Client: The target is ribosomal silencing factor RsfS from a Paracoccaceae bacterium.

Target sequence: MQEKSQKTLSTIRDCLEDNKAFDIIEIDLKGKTEEADFMLIATGSSKTQISAISQKVMIKLKKEKVLSKIEGIDNCDWVLIDAGDVILNLFKKEVRNFYDLEKFWGSSF

Starting antibody Fv: VH: QVQLVQSGAEVKKPGSSVKVSCKAFGGSFIALAISWVRQAPGQGLEWMGRIIPALITTNYAQKFQGRVTLIADKSTNTAYMELSSLRSEDTAVYYCAGSDAFDYFNHEAIWGQGTMVTVSS VL: DIQMTQSPSSLSASVGDRVTITCRASQGISKYLAWYQQKPEKAPKSLIYAASSLASGVPSRFSGSGSGTDFTLTISSLQPEDFATYYCQQYYSYTSTFGGGTKVEIK

Predicted structure:
Amino acid sequence: MQEKSQKTLSTIRDCLEDNKAFDIIEIDLKGKTEEADFMLIATGSSKTQISAISQKVMIKLKKEKVLSKIEGIDNCDWVLIDAGDVILNLFKKEVRNFYDLEKFWGSSF
Amino acid sequence: QVQLVQSGAEVKKPGSSVKVSCKAFGGSFIALAISWVRQAPGQGLEWMGRIIPALITTNYAQKFQGRVTLIADKSTNTAYMELSSLRSEDTAVYYCAGSDAFDYFNHEAIWGQGTMVTVSS
Amino acid sequence: DIQMTQSPSSLSASVGDRVTITCRASQGISKYLAWYQQKPEKAPKSLIYAASSLASGVPSRFSGSGSGTDFTLTISSLQPEDFATYYCQQYYSYTSTFGGGTKVEIK
């Protein structure tokens, strides 16, 4: 039952924590969408930190043979890493506040 | 550049549902914010809702809350708009419009060609 | 919902005229306003985003200005191909809205 998605989730979460991302939120998407099992939402302190965290996540996913895609790396205001069953959204604080993601997920899940 | 191609025209009976597709070509589907806009004959543009696939989030205009469902399928690069409990007033051209989700200040939109939905008894 | 009031609803002008269309929001929307052009039986086309930024391929005779609640689209020298309907859209709120449109007719 558990599962590759749980392992991928732990890999990304540990990488975020080890590299000092903050306001980390994990959302269970099972039964709510078929696009992924989990979403991680996190905040970085700078574009440089977001870039560094994103690259380290991609390296760890590659080592675990998890097929993944990255978007937004050029600007690093918001980076998406799509690891199939797990999606990471990594934001600067201002951008995260704009999308107000917790209102969406807090009520619906 | 991104190109949006919509499904063909539909004729529907009152009380039924319609599902219009919007397929993205030539760019990154997951990077889009996709809005749905309709236009009844001789009328202005009416915003229905938006889906952001990267965030798996939807927002709906109050008028359509409860009747419209927006769906994104990243495996086929296709967005869908489903409108239920159709009435004759729902006769309109339905557009999808995509903009770059990752640069939210840049709201330059690429529009699909439109899908005519006719609701008649 | 944030209401967008467009003025005028229609106008007639000659080629070469300076045309001004206004859009007013029922509450402050910062700079999150877009302008679109739509010709009969065609999809809308982006003209302006972020109140004043020109979309790709749009001629420089089009300009936008404003912030907060009051916004203006200006065509500095009207051309025959500018015969169209123009719409504003706020994208400040998570529920967006369009203005009612302004039909520009050539005299």
């Amino acid at each position: 039952m558990q599962e590759k998605s749980q392992k991928t989730l732990s890999t990304i979460r540990d990488c975020l924590e080890d590299n000092k991302a903050f306001d980390i939120i994990e959302i269970d998407l099972k039964g709510k969408t078929e696009e992924a099992d989990f979403m991680l939402i996190a905040t970085g302190s700078s574009k440089t930190q977001i870039s560094a965290i994103s690259q380290k996540v991609m390296i760890k996913l590659k080592k675990e043979k998890v097929l993944s895609k990255i978007e937004g790396i050029d600007n690093c205001d918001w980076v998406l890493i799509d690891a199939g069953d797990v999606i990471l959204n990594l934001f600067k604080k201002e951008v995260r506040n704009f999308y107000d993601l917790e209102k969406f997920w807090g009520s619906s899940f | 550049q991104v190109q949006l191609v919509q499904s063909g025209a539909e004729v529907k009976k009152p009380g039924s549902s319609v599902k219009v597709s919007c397929k993205a070509f030539g760019g990154s589907f997951i990077a889009l914010a996709i809005s749905w806009v309709r236009q009844a004959p001789g009328q202005g543009l009416e915003w229905m809702g938006r889906i952001i696939p990267a965030l798996i989030t939807t927002n709906y205009a109050q008028k359509f809350q409860g009747r419209v469902t927006l769906i994104a399928d990243k495996s086929t690069n296709t967005a869908y708009m489903e409108l239920s409990s159709l009435r004759s007033e729902d006769t309109a051209v339905y557009y999808c419009a995509g903009s770059d989700a990752f640069d939210y200040f840049n709201h330059e939109a690429i529009w699909g060609q439109g899908t005519m939905v006719t609701v008649s008894s | 919902d944030i209401q967008m009031t467009q003025s005028p609803s229609s106008l007639s002008a000659s080629v070469g005229d300076r045309v001004t269309i206004t859009c007013r929001a029922s509450q402050g929307i910062s700079k999150y306003l877009a302008w679109y052009q739509q010709k009969p039986e065609k999809a809308p086309k982006s003209l302006i985003y972020a109140a004043s930024s020109l979309a790709s391929g749009v001629p420089s005779r089009f300009s936008g200005s404003g912030s907060g609640t009051d916004f203006t689209l200006t065509i500095s020298s009207l051309q025959p191909e500018d015969f169209a309907t123009y719409y504003c859209q706020q994208y400040y709120s998570y529920t967006s809205t369009f203005g009612g449109g302004t039909k520009v007719e050539i005299k």

Consultant: All structures and binding effects here are computed, not measured, and may be mistaken.

Client: What is the expected binding outcome of H:I56F?

Consultant: Probably little change, so the start remains the baseline. H: and L: mark the antibody's heavy and light chains, each numbered sequentially; target residues have no prefix. Isoleucine touches T33, M39 and W105. The larger ring keeps the first two, loses W105 and reaches L29, E35 and I87, but this broader contact brings no clear benefit.

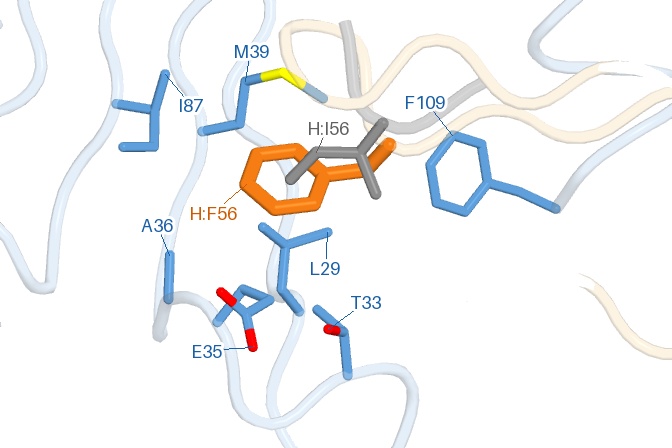
H:I56F near L29, T33, M39 and I87, with the old side chain gray, the new one orange and target residues blue. In every panel, a dashed line is a polar contact in that particular model; the text counts only contacts that most of the models share.

Client: Would you expect H:L55Y to help the antibody engage the target?

Consultant: No, it is predicted to hinder engagement severely and is dropped. Leucine nestles among W78, N89, F91, Y99 and L101, a largely hydrophobic pocket. The variant cannot be placed reliably, so its contacts are unknown. Tyrosine may be too bulky or polar here.

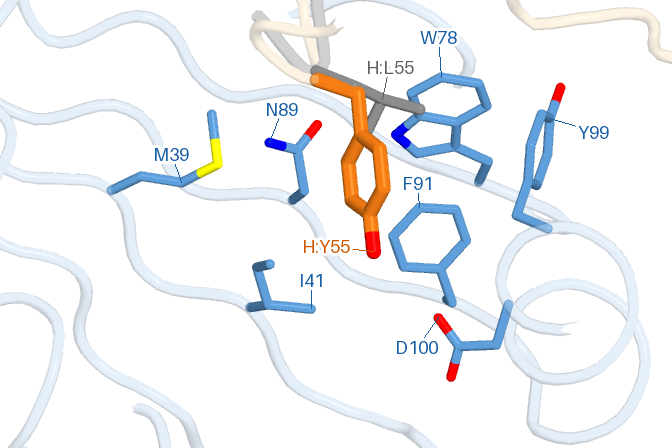
H:L55Y among W78, N89, F91 and Y99.

Client: After H:F102L and H:F105L, does it bind more or less avidly?

Consultant: More avidly, the predictions suggest, and this becomes the baseline. In CDR-H3, H:L102 keeps phenylalanine's contacts with E71, W78 and L80, giving up G72. Nearby, H:S28 and H:A31 gain packing against E71, and H:I30 trades E71 for D82. A smaller hydrophobe may let CDR-H1 settle better. Neither residue at H:105 steadily touches the target, but the replacements' contributions cannot be separated.

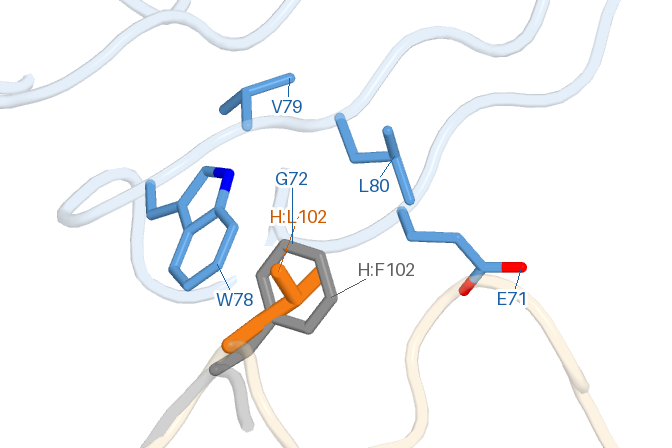
H:F102L beside E71, G72, W78 and L80.

Client: True or false: relative to the baseline, H:S28Y with H:L102I would favor binding.

Consultant: False; predicted binding falls, so neither is kept. Tyrosine lies against K69 and E71 but lacks serine's hydrogen bond to E71. Isoleucine holds W78 and L80 while losing E71, as does H:A31. A looser hold on that glutamate could explain the decline, with either replacement responsible.

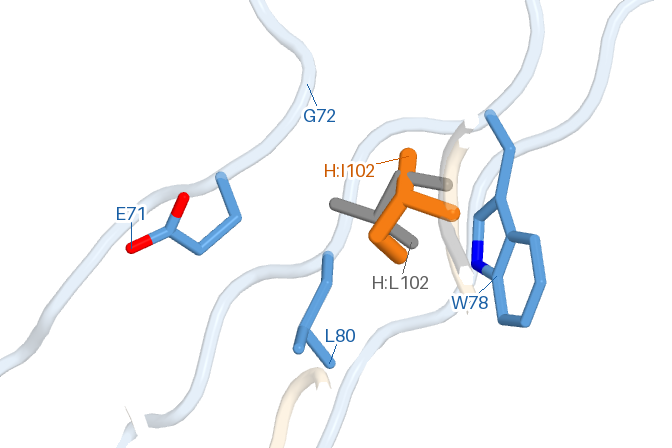
H:L102I beside E71, W78 and L80.

Client: How would L:Y32K change the interaction?

Consultant: It likely wouldn't change predicted binding, and the baseline stands. Both side chains at this CDR-L1 position rest on F98. Lysine's hydrocarbon stretch may be an adequate substitute for the ring.

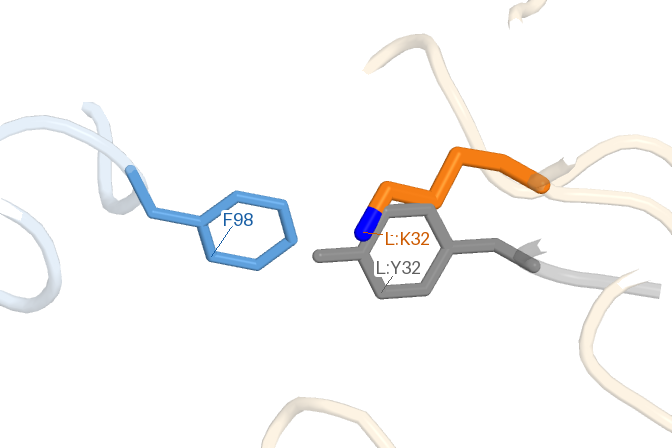
L:Y32K next to F98.

Client: Frankly, is H:A54M with L:Y94F good or bad news for binding?

Consultant: Bad news: modelled binding suffers, and both are set aside. Methionine retains alanine's L80 contact and backbone hydrogen bond to N89, adding D82 and I87, while H:I30 loses D82. In CDR-L3, phenylalanine keeps Y99 and adds F104. Methionine might crowd its neighbors, though the pairing leaves the cause open.

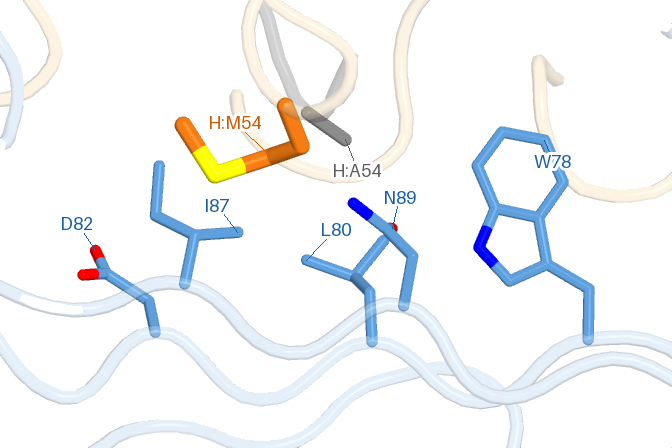
H:A54M near L80, D82, I87 and N89.

Client: What outcome is expected from H:I52P with H:L55H?

Consultant: Probably greatly diminished binding in the model, so the baseline stays. H:I52 only grazes W78, whereas H:L55 contacts W78, N89 and L101 and makes a backbone hydrogen bond to W105. No dependable bound arrangement emerges for the variant. Proline could distort CDR-H2, and polar histidine may suit the pocket poorly.

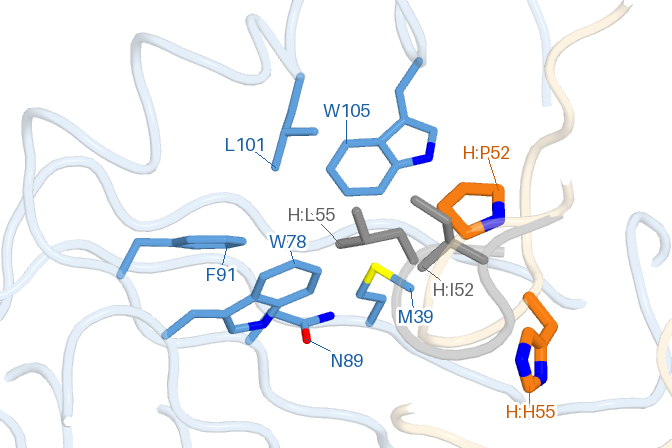
H:L55H and H:I52P overlaid on the baseline's pose, near W78, N89, F91 and L101.

Client: Would you expect H:I56F to help on the current baseline?

Consultant: Yes, it is predicted to help, and it is carried forward. Isoleucine here touches L29, T33 and M39; phenylalanine adds E35 and I87, plausibly filling this partly hydrophobic patch better. The ring has the same partners as in the first design, so they don't explain why it helps only with H:F102L and H:F105L present.

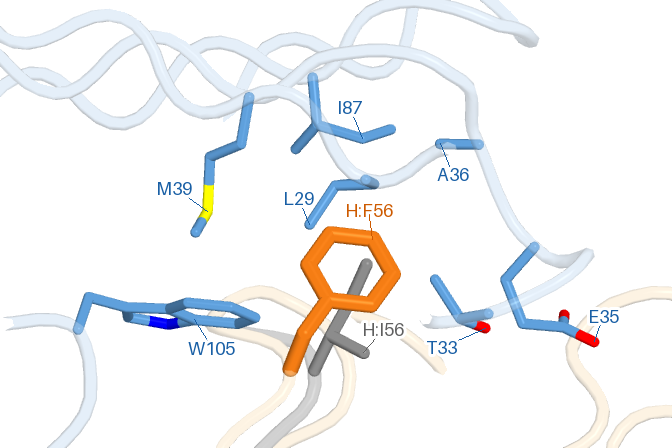
H:I56F amid L29, T33, E35, M39 and I87.

Client: After H:A31L and H:I52V, is binding more or less avid?

Consultant: Far less avid, by prediction, and neither is retained. H:31 still meets E71 and H:52 still meets Y99, but H:A54 and H:L102 both lose L80, and H:K74 loses its hydrogen bond to the G84 backbone. The size changes may shift how the surrounding loops sit.

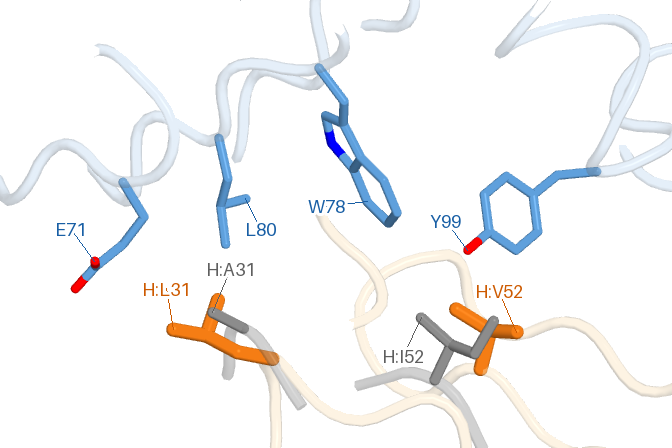
H:A31L and H:I52V with E71, W78, L80 and Y99.

Client: True or false: H:A31S with L:Y94S would favor binding over the baseline.

Consultant: True, as computed, and both join the baseline. Where H:A31 simply touches E71, serine's hydroxyl hydrogen-bonds to it, a natural match for a carboxylate. L:Y94S gives up a hydrogen bond to D100 and packing against D100 and K103, leaving no lasting contact. The new E71 bond is a plausible source of the gain, but neither replacement appears alone.

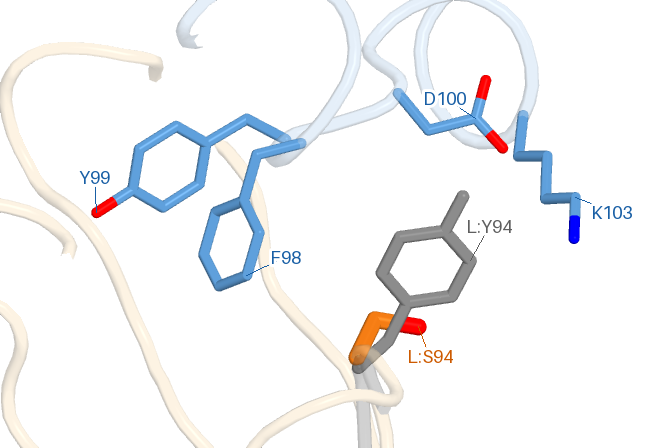
L:Y94S near F98, Y99, D100 and K103.

Client: How would H:L102Y change the interaction?

Consultant: It is predicted to weaken it greatly, so leucine stays. Tyrosine keeps E71, W78 and L80 and adds G72, yet H:S28 and H:S31 both lose their hydrogen bonds to E71, and H:I30 leaves L80. The bigger ring seems to gain contact at the expense of CDR-H1.

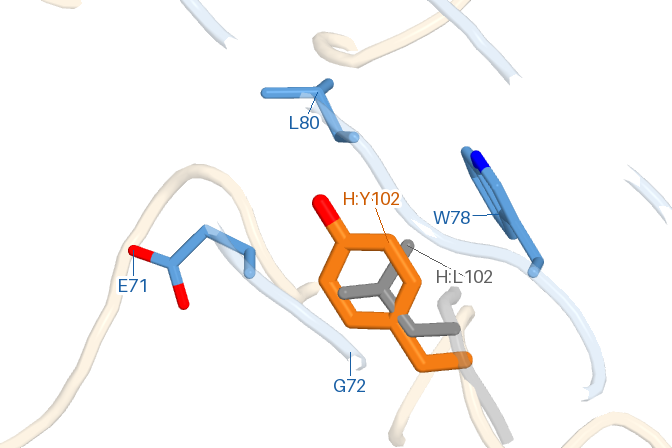
H:L102Y against E71, G72, W78 and L80.

Client: Plainly, is H:L102F with L:Y32Q good or bad news?

Consultant: Bad news: expected binding drops sharply, and both are discarded. Phenylalanine adds G72 and a backbone hydrogen bond to N75, but again both serines lose their bonds to E71. Glutamine only brushes F98, where tyrosine packs. The pattern resembles H:L102Y, though the light-chain replacement may contribute.

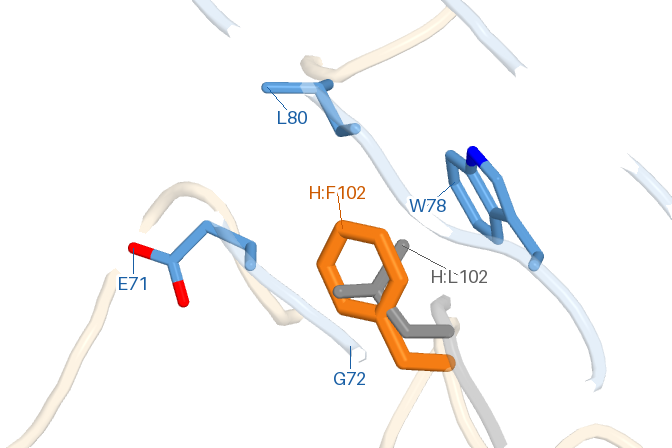
H:L102F against E71, G72, W78 and L80.

Client: What is the expected outcome of H:I52V with L:Y32W?

Consultant: Probably much weaker binding, according to the model, so the baseline holds. Valine loses isoleucine's packing against Y99 and merely skims W78. Tryptophan, despite its size, hardly reaches tyrosine's partner F98. Losing grip on these adjacent aromatics may be costly, but the blame cannot be divided.

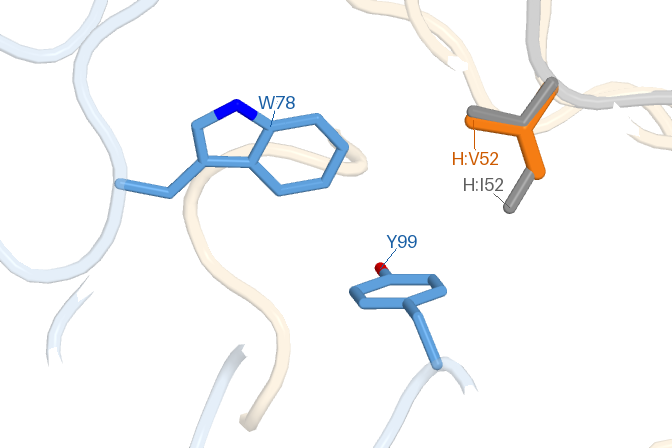
H:I52V near W78 and Y99.

Client: Would you expect H:F56I with H:L102F to help engagement?

Consultant: No, the pair is predicted to hinder it and is not adopted. Isoleucine retains T33, E35, M39 and W105 but loses L29, A36 and I87. H:F102 regains G72, while the bond from H:S31 to E71 disappears. Both reversions could plausibly contribute.

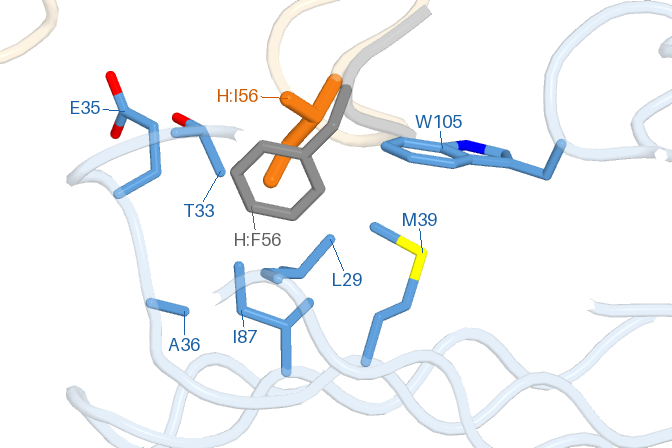
H:F56I amid L29, A36, M39, I87 and W105.

Client: After H:T57W and H:A101H, does it bind more or less avidly?

Consultant: Much less avidly, the predictions indicate, so neither is kept. Tryptophan touches only F104, just as threonine does. Histidine loses alanine's packing against W78 and its backbone hydrogen bond to Y99, and the bond from H:S31 to E71 also goes. H:101 may have room only for a small residue, though tryptophan could share responsibility.

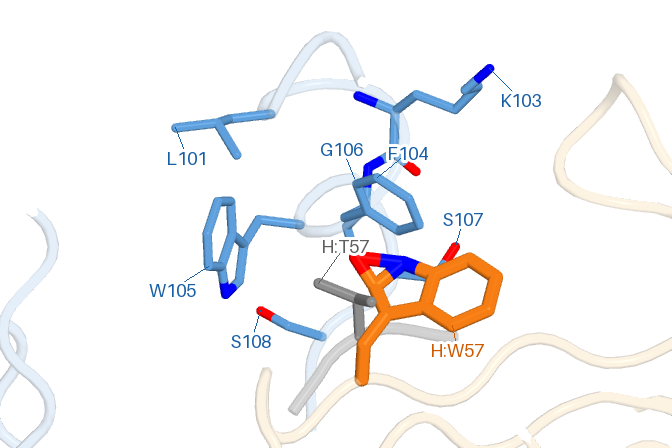
H:T57W near K103, F104 and W105.

Client: Which design comes out best overall?

Consultant: The one carrying H:A31S, H:I56F, H:F102L, H:F105L and L:Y94S. It is predicted to bind far better than the start, with a confidently modelled interface.

Its sequence: VH: QVQLVQSGAEVKKPGSSVKVSCKAFGGSFISLAISWVRQAPGQGLEWMGRIIPALFTTNYAQKFQGRVTLIADKSTNTAYMELSSLRSEDTAVYYCAGSDALDYLNHEAIWGQGTMVTVSS VL: DIQMTQSPSSLSASVGDRVTITCRASQGISKYLAWYQQKPEKAPKSLIYAASSLASGVPSRFSGSGSGTDFTLTISSLQPEDFATYYCQQYYSSTSTFGGGTKVEIK

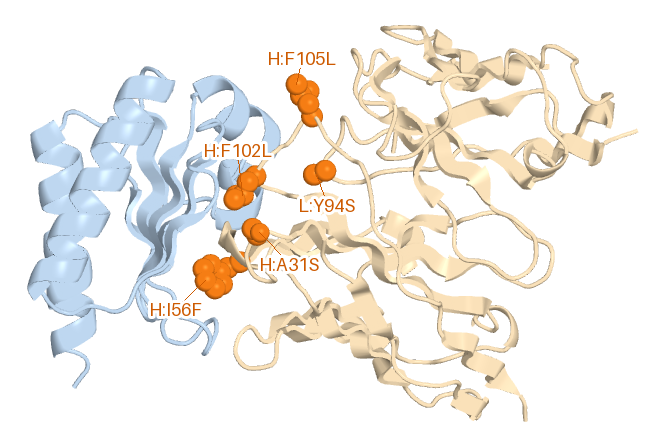
The whole final complex, with the target pale blue, the antibody pale orange and side chains that differ from the start as orange spheres.

Client: What does this target want from a binder?

Consultant: The predictions favor a mainly heavy-chain interface with closely fitted hydrophobic residues. In CDR-H2, that means leucine at H:55 in the pocket around W78 and F91, phenylalanine at H:56 against L29, M39 and I87, and isoleucine at H:52 on Y99. In CDR-H3, they favor leucine at H:102 over W78 and L80.

Around that core, they favor serines at H:28 and H:31 hydrogen-bonding to E71, and alanines at H:54 and H:101, where backbone hydrogen bonds reach N89 and Y99. Framework H:K74 forms a salt bridge with D82 and H:Y104 covers V95, F98 and Y99, though neither is varied. L:32 accepts tyrosine or lysine against F98.

They argue against tyrosine at H:55 and aromatic rings at H:102. More tentatively, since the evidence comes from paired replacements, they discourage histidine at H:55, changing H:I52, or enlarging the small residues at H:28, H:31, H:54 and H:101. Extra contact from one side chain is generally not favored when its neighbors lose their hydrogen bonds.